# Building a helical binder against a DUF2147 domain: the interface, swap by swap

## The two chains

The target is a DUF2147 domain-containing protein, and the chain shown may be one domain of it.

Target sequence: MGKIFIGALLLLGINTATFAADITGLWQTIDDKTGAPKAQVEIRKEANGTYAGKIIKVTPRPGYTPKEICDNCPAPYTNKPILGLDIATGLKQVDGLNYTGGKILDPNTGKVYGLKAKLSSTGKRLHMRGYLGVSALGRNQIWIRVE

The binder is a 68-residue helical miniprotein.

Starting binder sequence: QFLADFIKNNGYDGDTRRVLRERNLLNDPELTSFLKKYKEGKISQEEAREEFEKFLKKLAKEIEKEQQ

The predicted pose of the binder on its target:
């Protein structure tokens, strides 16, 4: 009595997907004047393909007590807790390293800036530019990848 | 030199100074007025930055209109 074994060869696809660096992940923001850590921002990719970043940690510094509430902020941020606030929104990846078309809120002043960003080739630094209408009238910050 | 340092100390860069220069605004009376007050200690750095950003927002609107 012979049994026919049809061996199913399970081809485990070799997953050669490199973890292409994008801006998702956890980022440490830095005080431009002192070099001290300010906050941690988690960037995620939204279902619509844009990127958003929320504050998940705020670091107290000597002479600085962080605000807890966005009390001078425009809608929809008005009086929201700063922890968990989506301060960066709408960034669109335009090539492997460059992101544009976003907005960033400064929760201390309530001001909203246009935002573009450039990821370093190593994926470890994020060059954030917040600007007033035109990118030439803008401020730069470098965020450092935590994870 | 003072304006260049002020721009850098408020997180802006040489692109901002270049735009101001190209538009002949380095000695604009509105700009120099609040910078003088700041240099004399009559307004805080935060107040001077607010005035500077108001000035830049008006400039940005003018640039945007010209590009339409």
């Amino acid at each position: 009595m012979g049994k026919i074994f049809i061996g199913a060869l399970l081809l485990l696809g070799i997953n050669t997907a490199t973890f292409a660096a994008d801006i998702t992940g956890l980022w440490q923001t830095i005080d431009d004047k002192t070099g001290a850590p300010k906050a941690q921002v988690e960037i995620r990719k939204e279902a619509n393909g844009t990127y958003a970043g929320k504050i998940i940690k705020v670091t107290p510094r000597p002479g600085y007590t962080p605000k807890e509430i966005c009390d001078n902020c425009p809608a929809p941020y008005t009086n929201k807790p700063i922890l968990g606030l989506d301060i960066a929104t709408g960034l669109k990846q335009v090539d492997g390293l460059n992101y544009t078309g976003g907005k960033i809120l400064d929760p201390n002043t309530g001001k909203v800036y246009g935002l573009k960003a450039k990821l370093s080739s190593t994926g470890k630094r994020l060059h954030m530019r917040g600007y007033l209408g035109v990118s030439a009238l803008g401020r730069n910050q470098i965020w450092i990848r935590v994870e | 030199q003072f304006l260049a340092d002020f721009i850098k100390n408020n997180g802006y860069d040489g692109d901002t100074r270049r735009v101001l220069r190209e538009r002949n605004l380095l000695n604009d009376p509105e700009l120099t007025s609040f910078l003088k007050k700041y240099k004399e200690g009559k307004i805080s750095q935060e107040e001077a930055r607010e005035e500077f950003e108001k000035f830049l927002k008006k400039l940005a609107k003018e640039i945007e209109k010209e590009q339409q």

Nothing here was measured at the bench: the structures and the effects on binding are all computed predictions.

## The site

The modelled site combines strand and loop residues of the target. K111, V112 and Y113 lie on one strand, R129 on another, and G138, R139 and N140 on a third. Loops supply K33 and the stretch from L132 to L137. The surface is therefore mixed: greasy patches at L132, V134 and L137, an aromatic ring at Y113, and positive charge at K33, K111, R129 and R139.

The starting binder met this surface with three segments. At the end of its helix 1, the backbone of N10 hydrogen-bonded to R139. In the loop that follows, Y12 packed against L132, L137, G138 and R139, while D13 formed a salt bridge with R129. On helix 2, D15 also paired with R129, T16 hydrogen-bonded to the backbone of A136, and V19 covered L137. Helix 4 did the rest: E50 and E53 formed salt bridges with K111, and L56, L59 and I63 lay over L132, L137 and V134. This design was the first parent.

## Helix 4 and helix 2 against the strands and loops

The first mutant carried E50W, on helix 4. Note on this swap: predicted binding went down, and the parent was kept. E50 had formed a salt bridge with the target's K111. Tryptophan cannot make that charge pair, which may be part of the loss, but the model gave no trustworthy placement for W50, so its new contacts are unknown.

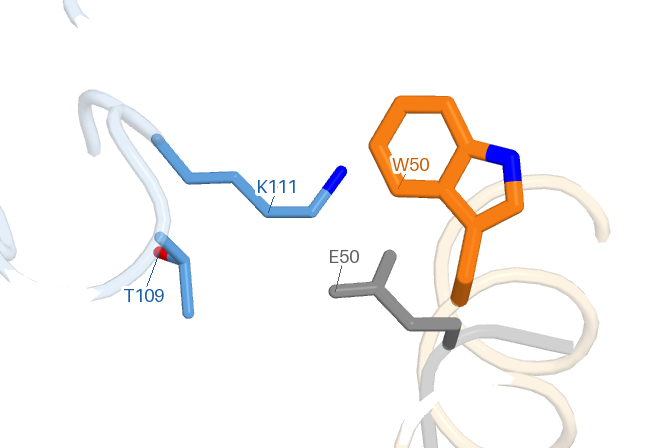
Close-up of E50W near the target's T109 and K111, with the old side chain gray, the new one orange and the target's residues blue. Each close-up shows one of several predicted models, with close polar atoms joined by dashes; some don't hold up in repeat predictions, and the text doesn't count them.

The next swap was L56A, two turns further along helix 4. When it was introduced into the parent, predicted binding to the target was weakened, so it was not carried forward. L56 had packed against the target's L132. Alanine offers much less greasy surface, a likely reason for the drop, although this complex too lacked a reliable pose.

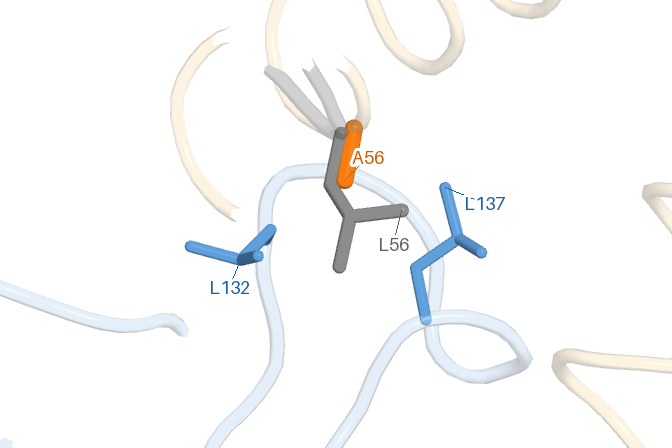
Close-up of L56A beside the target's L132 and L137.

T16W followed, on helix 2. Variant T16W: a large loss in predicted affinity, and the parent stood. T16 had been tucked against A136 and L137 of the target, with both its backbone and its side chain hydrogen-bonded to the backbone of A136. Tryptophan is far bulkier and probably could not fit the same space, though the model did not settle on a pose that would show this.

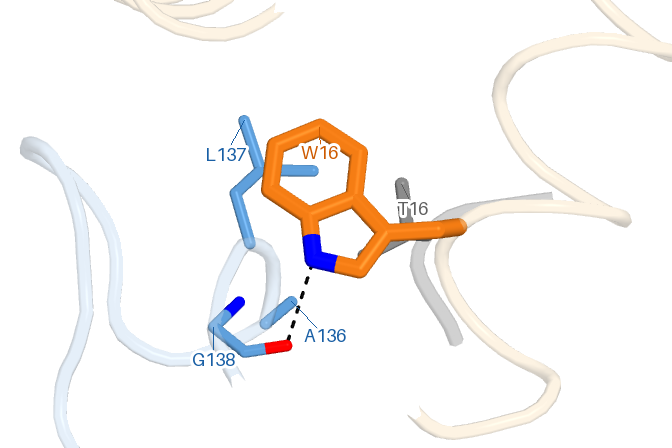
Close-up of T16W beside the target's A136, L137 and G138.

A double mutant came next, R18K on helix 2 with R49N on helix 4. It probably binds about as strongly as its parent, which was retained. R18 had only grazed A136, and K18 made no lasting contact. R49 had sat near the target's R139, positive against positive; N49 removed that clash of charge and lightly touched K33, while E53 lost its packing on L132. Any relief may have been too small to matter, and the pair cannot be separated.

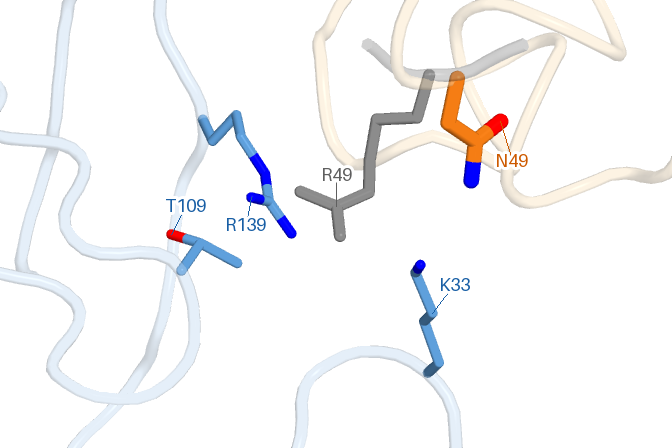
Close-up of R49N near the target's K33, T109 and R139.

L56P returned to the leucine on helix 4. Note on L56P: predicted binding went down, and by a large margin, so the parent was unchanged. The leucine's packing on L132 was at stake again. Proline disrupts helices, so the damage may extend beyond one side chain, but no dependable pose was available to confirm it.

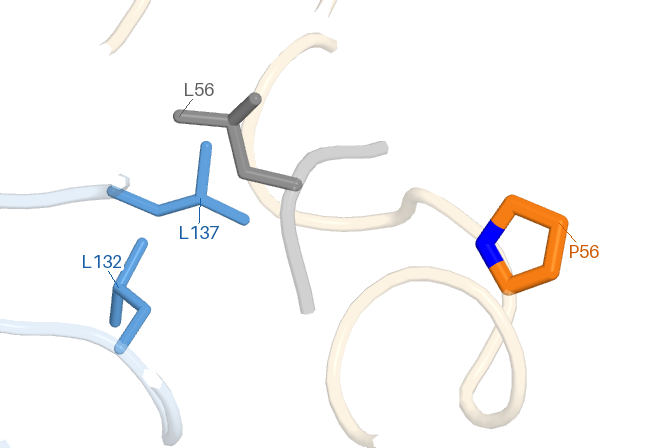
Close-up of L56P near the target's L132 and L137, with the variant laid onto the earlier design's pose.

## Helix 4 along K111, Y113, L132 and V134

Two helix 4 swaps were then made together, E53Y and A60G. When they were introduced into the parent, predicted binding was greatly improved, and this mutant became the new parent. E53 had formed salt bridges with K111 and R139 and a hydrogen bond with Y113. Y53 gave up those charge pairs and packed its ring over K111, Y113 and L132. An aromatic ring plausibly suits that surface better, but A60G came along too. G60 kept the same light contacts as A60, and its share of the gain is unknown.

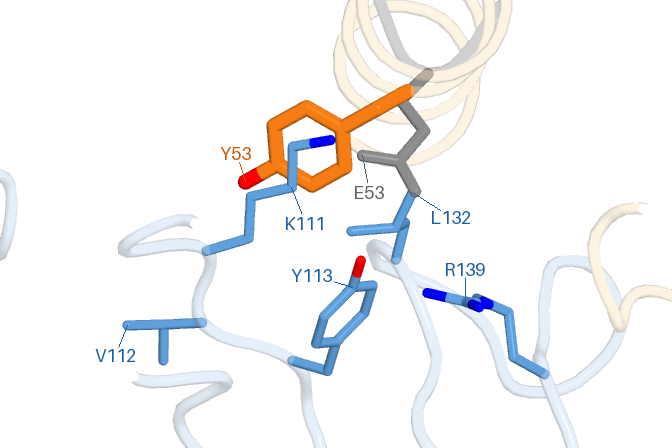
Close-up of E53Y among the target's K111, V112, Y113, L132 and R139.

R18Y revisited helix 2. Variant R18Y: parity in predicted affinity, so the parent stayed. R18 had only brushed the target's A136, and Y18 made no steady contact at all. With so little interface at this position, there was probably little to win or lose.

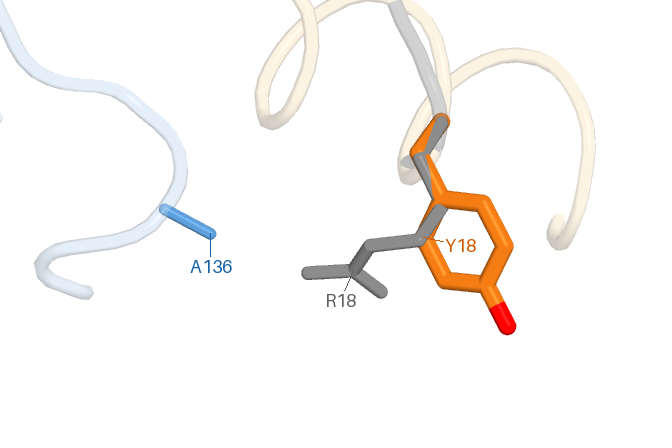
Close-up of R18Y near the target's A136.

Q67K was placed near the end of helix 4. The mutant probably binds as strongly as its parent, and it was not taken up. Both the old glutamine and the new lysine made only slight contact with the target's V134. The added positive charge apparently had no strong partner there.

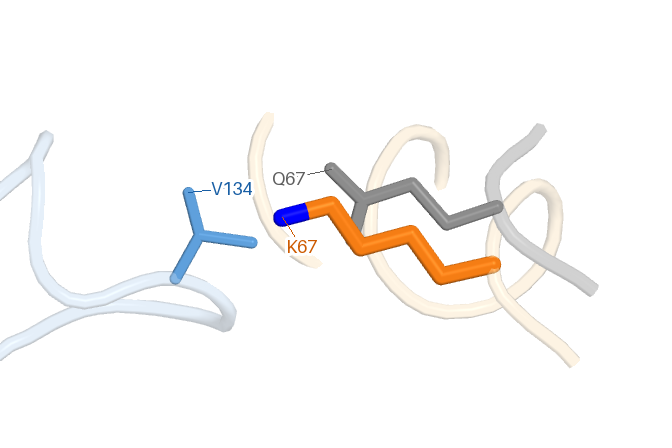
Close-up of Q67K near the target's V134.

E50A took up position 50 in the new background. Note on E50A: predicted binding stayed put, as did the parent. The salt bridge between E50 and the target's K111 disappeared, leaving A50 with a glancing contact. Meanwhile Y53 gained a hydrogen bond to the backbone of V112, which might have offset the lost charge pair.

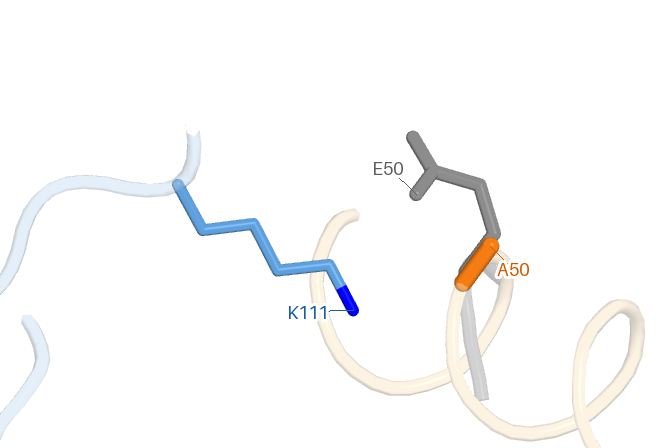
Close-up of E50A beside the target's K111.

L56Q tested a polar side chain on helix 4. When it was introduced into the parent, predicted binding was severely weakened, and the swap was dropped. In this comparison, leucine and glutamine alike touched L132 and L137 only lightly, so the contact lists do not show the cause. Glutamine's polarity beside two target leucines is a reasonable suspect.

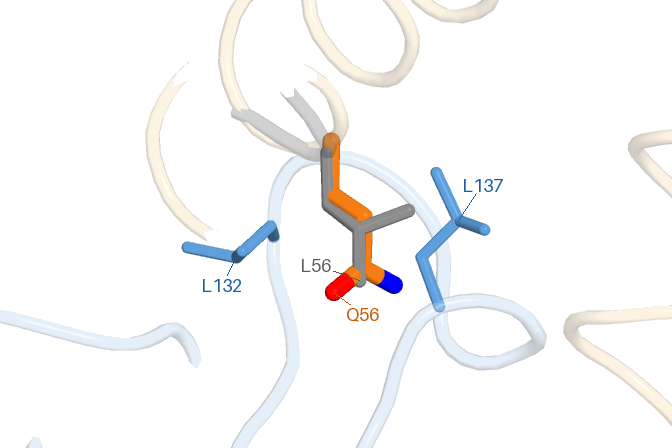
Close-up of L56Q beside the target's L132 and L137.

## Helix 2 and the middle of helix 4

R17L lies on helix 2. Variant R17L: a gain in predicted affinity, and it became the new parent. Neither the arginine nor the leucine made steady contact with the target, so the interface offers no explanation. An effect within the binder itself is possible, but nothing in the contacts tests that.

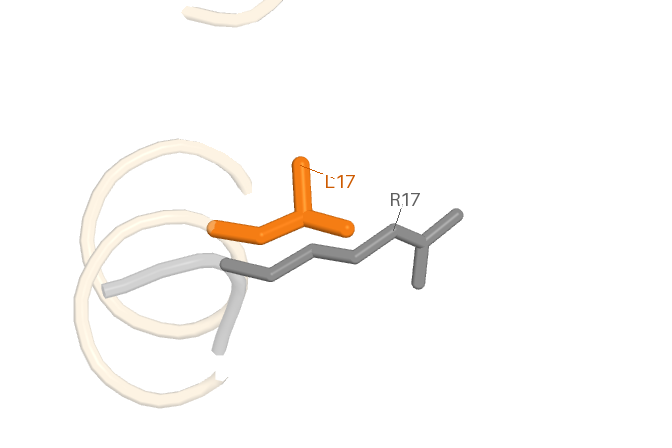
Close-up of R17L, with no target residue close enough to be drawn.

E50W was then tried again, now in a parent carrying Y53, G60 and L17. This time the mutant probably binds as strongly as its parent, which was kept. W50 packed against the target's K111 in place of the salt bridge, and D15 lost its own salt bridge with R129. The tryptophan's broad contact may have made up for the missing charge pairs.

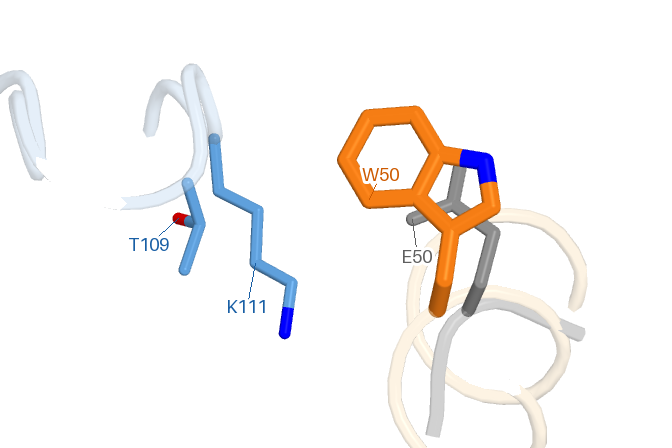
Close-up of E50W near the target's T109 and K111 in the later parent.

L56F and I63V were combined on helix 4. Note on this pair: predicted binding went down sharply, and the parent remained. L56 had covered the target's L132 and I63 had covered V134. Phenylalanine is larger than leucine and valine smaller than isoleucine, so either could have upset the fit. With no reliable pose, the blame cannot be divided.

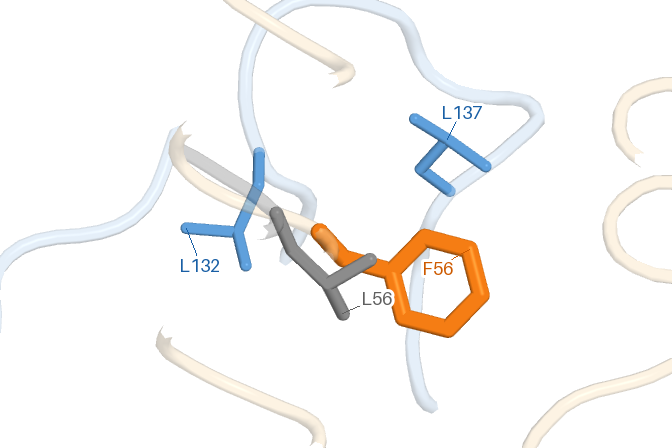
Close-up of L56F beside the target's L132 and L137.

## The end of helix 1 and the tail of helix 4

N10D changed the last stretch of helix 1. When it was introduced into the parent, predicted binding was improved, and the mutant became the new parent. The backbone hydrogen bond from position 10 to the target's R139 was unchanged. Elsewhere, Y12 lost its packing on L137 and T16 its hydrogen bonds to A136, so the contact count does not account for the gain. Aspartate's negative charge near a positive patch may have helped.

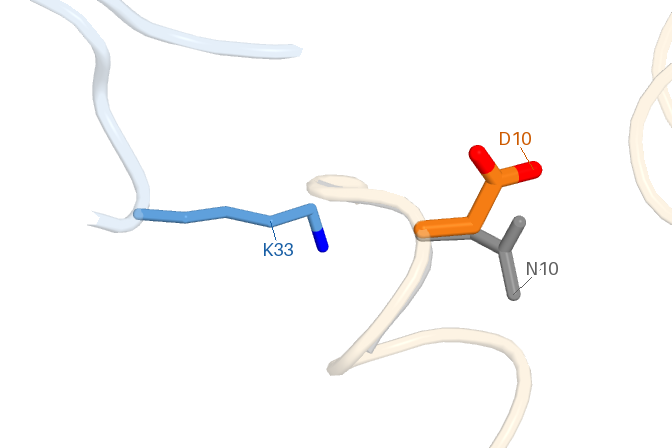
Close-up of N10D near the target's K33.

D10E and Q67Y were next introduced together. Variant D10E+Q67Y: a large loss in predicted affinity, leaving the parent in place. The backbone bond to R139 survived, T16 regained its hydrogen bond to A136, and E50 regained its salt bridge with K111, while Y67 lost the slight touch on V134. Since glutamate keeps the negative charge, charge alone cannot explain the fall. The longer side chain or the new tyrosine could be responsible.

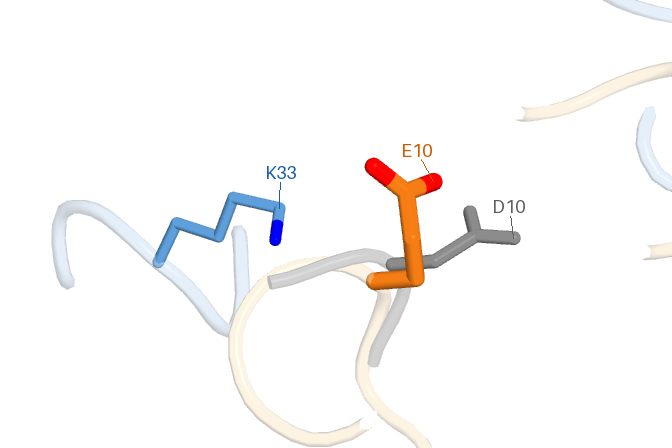
Close-up of D10E near the target's K33.

## Position 53, its neighbours and the loop

R49S and Y53G were made together on helix 4. The double mutant probably binds far less strongly than its parent, which was kept. Y53 had packed over the target's K111, Y113 and L132 and bonded to the backbone of V112; G53 only skimmed K111 and L132. R49 had sat near K33, a like charge, and S49 made no steady contact. Losing the ring is the likelier cause, though the pair was not split.

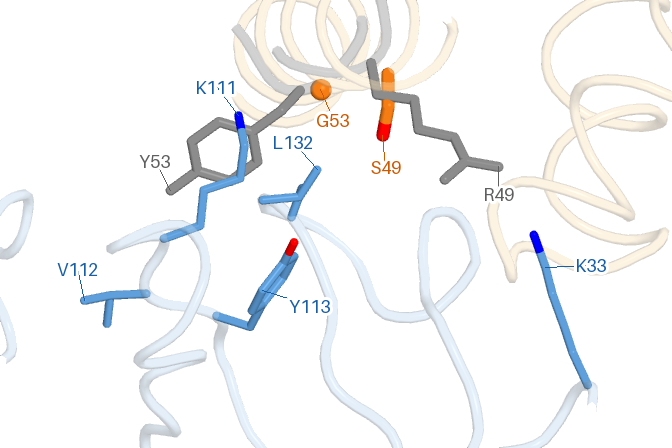
Close-up of Y53G and R49S near the target's K33, K111, V112, Y113 and L132.

Y53F removed only the tyrosine's hydroxyl. Note on Y53F: predicted binding stayed put, and so did the parent. The hydrogen bond to V112 vanished, but F53 still packed against K111, Y113 and L132. This suggests that the ring matters more than the hydrogen bond.

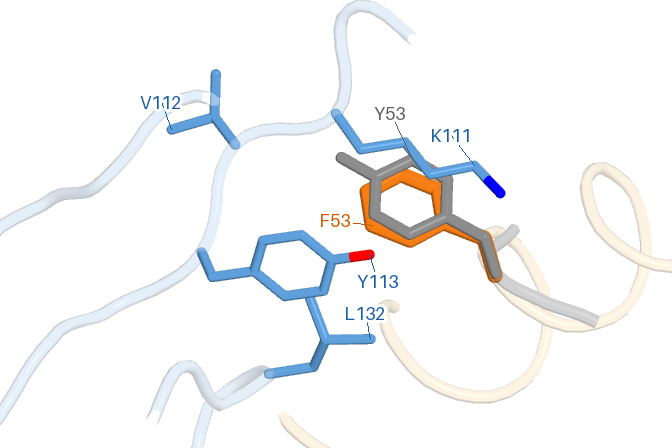
Close-up of Y53F among the target's K111, V112, Y113 and L132.

E50K reversed the charge at position 50. When it was introduced into the parent, predicted binding was left essentially unchanged, and the swap was not adopted. Glutamate was by now only grazing the target's K111, and lysine did the same. Such weak contact may explain why even a like charge cost little.

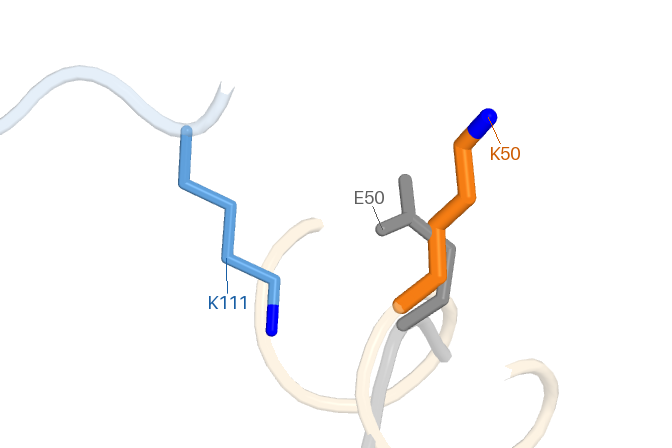
Close-up of E50K beside the target's K111.

Y12M altered the loop between helices 1 and 2. Variant Y12M: a large loss in predicted affinity, so the parent held. M12 still packed against the target's G138 and R139, and even added L137, so the contacts do not explain the fall. The loss of the aromatic ring is the most obvious candidate.

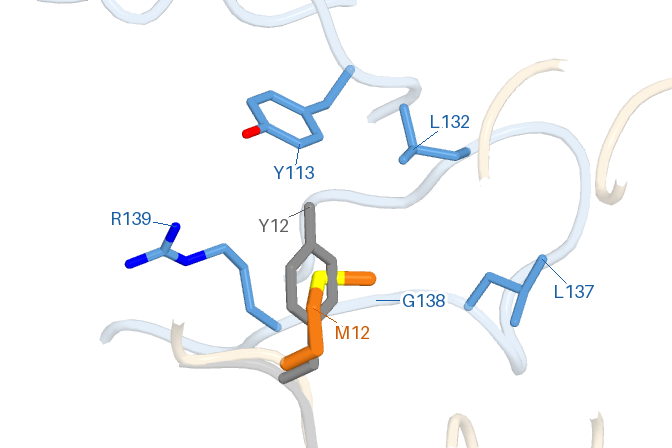
Close-up of Y12M among the target's Y113, L132, L137, G138 and R139.

The best design overall was therefore the N10D mutant, which carries N10D, R17L, E53Y and A60G relative to the start. It is predicted to bind far more strongly than the starting binder, in a confidently modelled pose.

Final binder sequence: QFLADFIKNDGYDGDTLRVLRERNLLNDPELTSFLKKYKEGKISQEEAREEFYKFLKKLGKEIEKEQQ

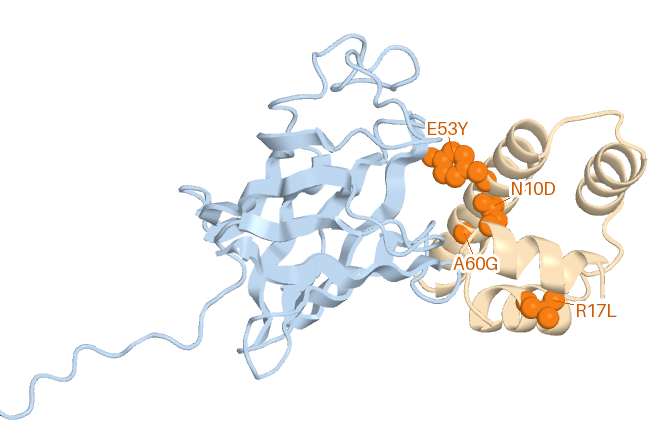
The whole final complex, with the target pale blue, the binder pale orange and the side chains that differ from the start as orange spheres.

## What this target wants from a binder

The predictions favor an aromatic side chain at position 53, lying over the target's K111, Y113 and L132. Tyrosine and phenylalanine came out equal, while glycine went with a large loss, although the swaps that brought the ring in and took it out each had a companion.

Position 56 calls for leucine against L132. Alanine, glutamine and proline each lowered predicted binding on their own, and phenylalanine did so alongside I63V. At position 16, close to A136 and L137, a small side chain such as threonine looks safer than tryptophan. In the loop, tyrosine at position 12 is worth keeping, since methionine fared much worse despite similar contacts.

Aspartate is favored at position 10, near the positive patch; glutamate remains in doubt because it was tested only with Q67Y. Leucine at position 17 helped for reasons the interface does not reveal. Position 50 is forgiving once the ring at 53 is present: alanine, tryptophan and lysine all matched glutamate, though tryptophan had cost binding in the original background. Position 18 also seems free to vary.

The main things to avoid are polar, shortened or helix-breaking replacements at position 56, bulk at position 16, and giving up the aromatic residues at 12 and 53. D13, which pairs with R129, and V19 and L59, which cover L137, were never varied, so their importance is inferred from contacts alone.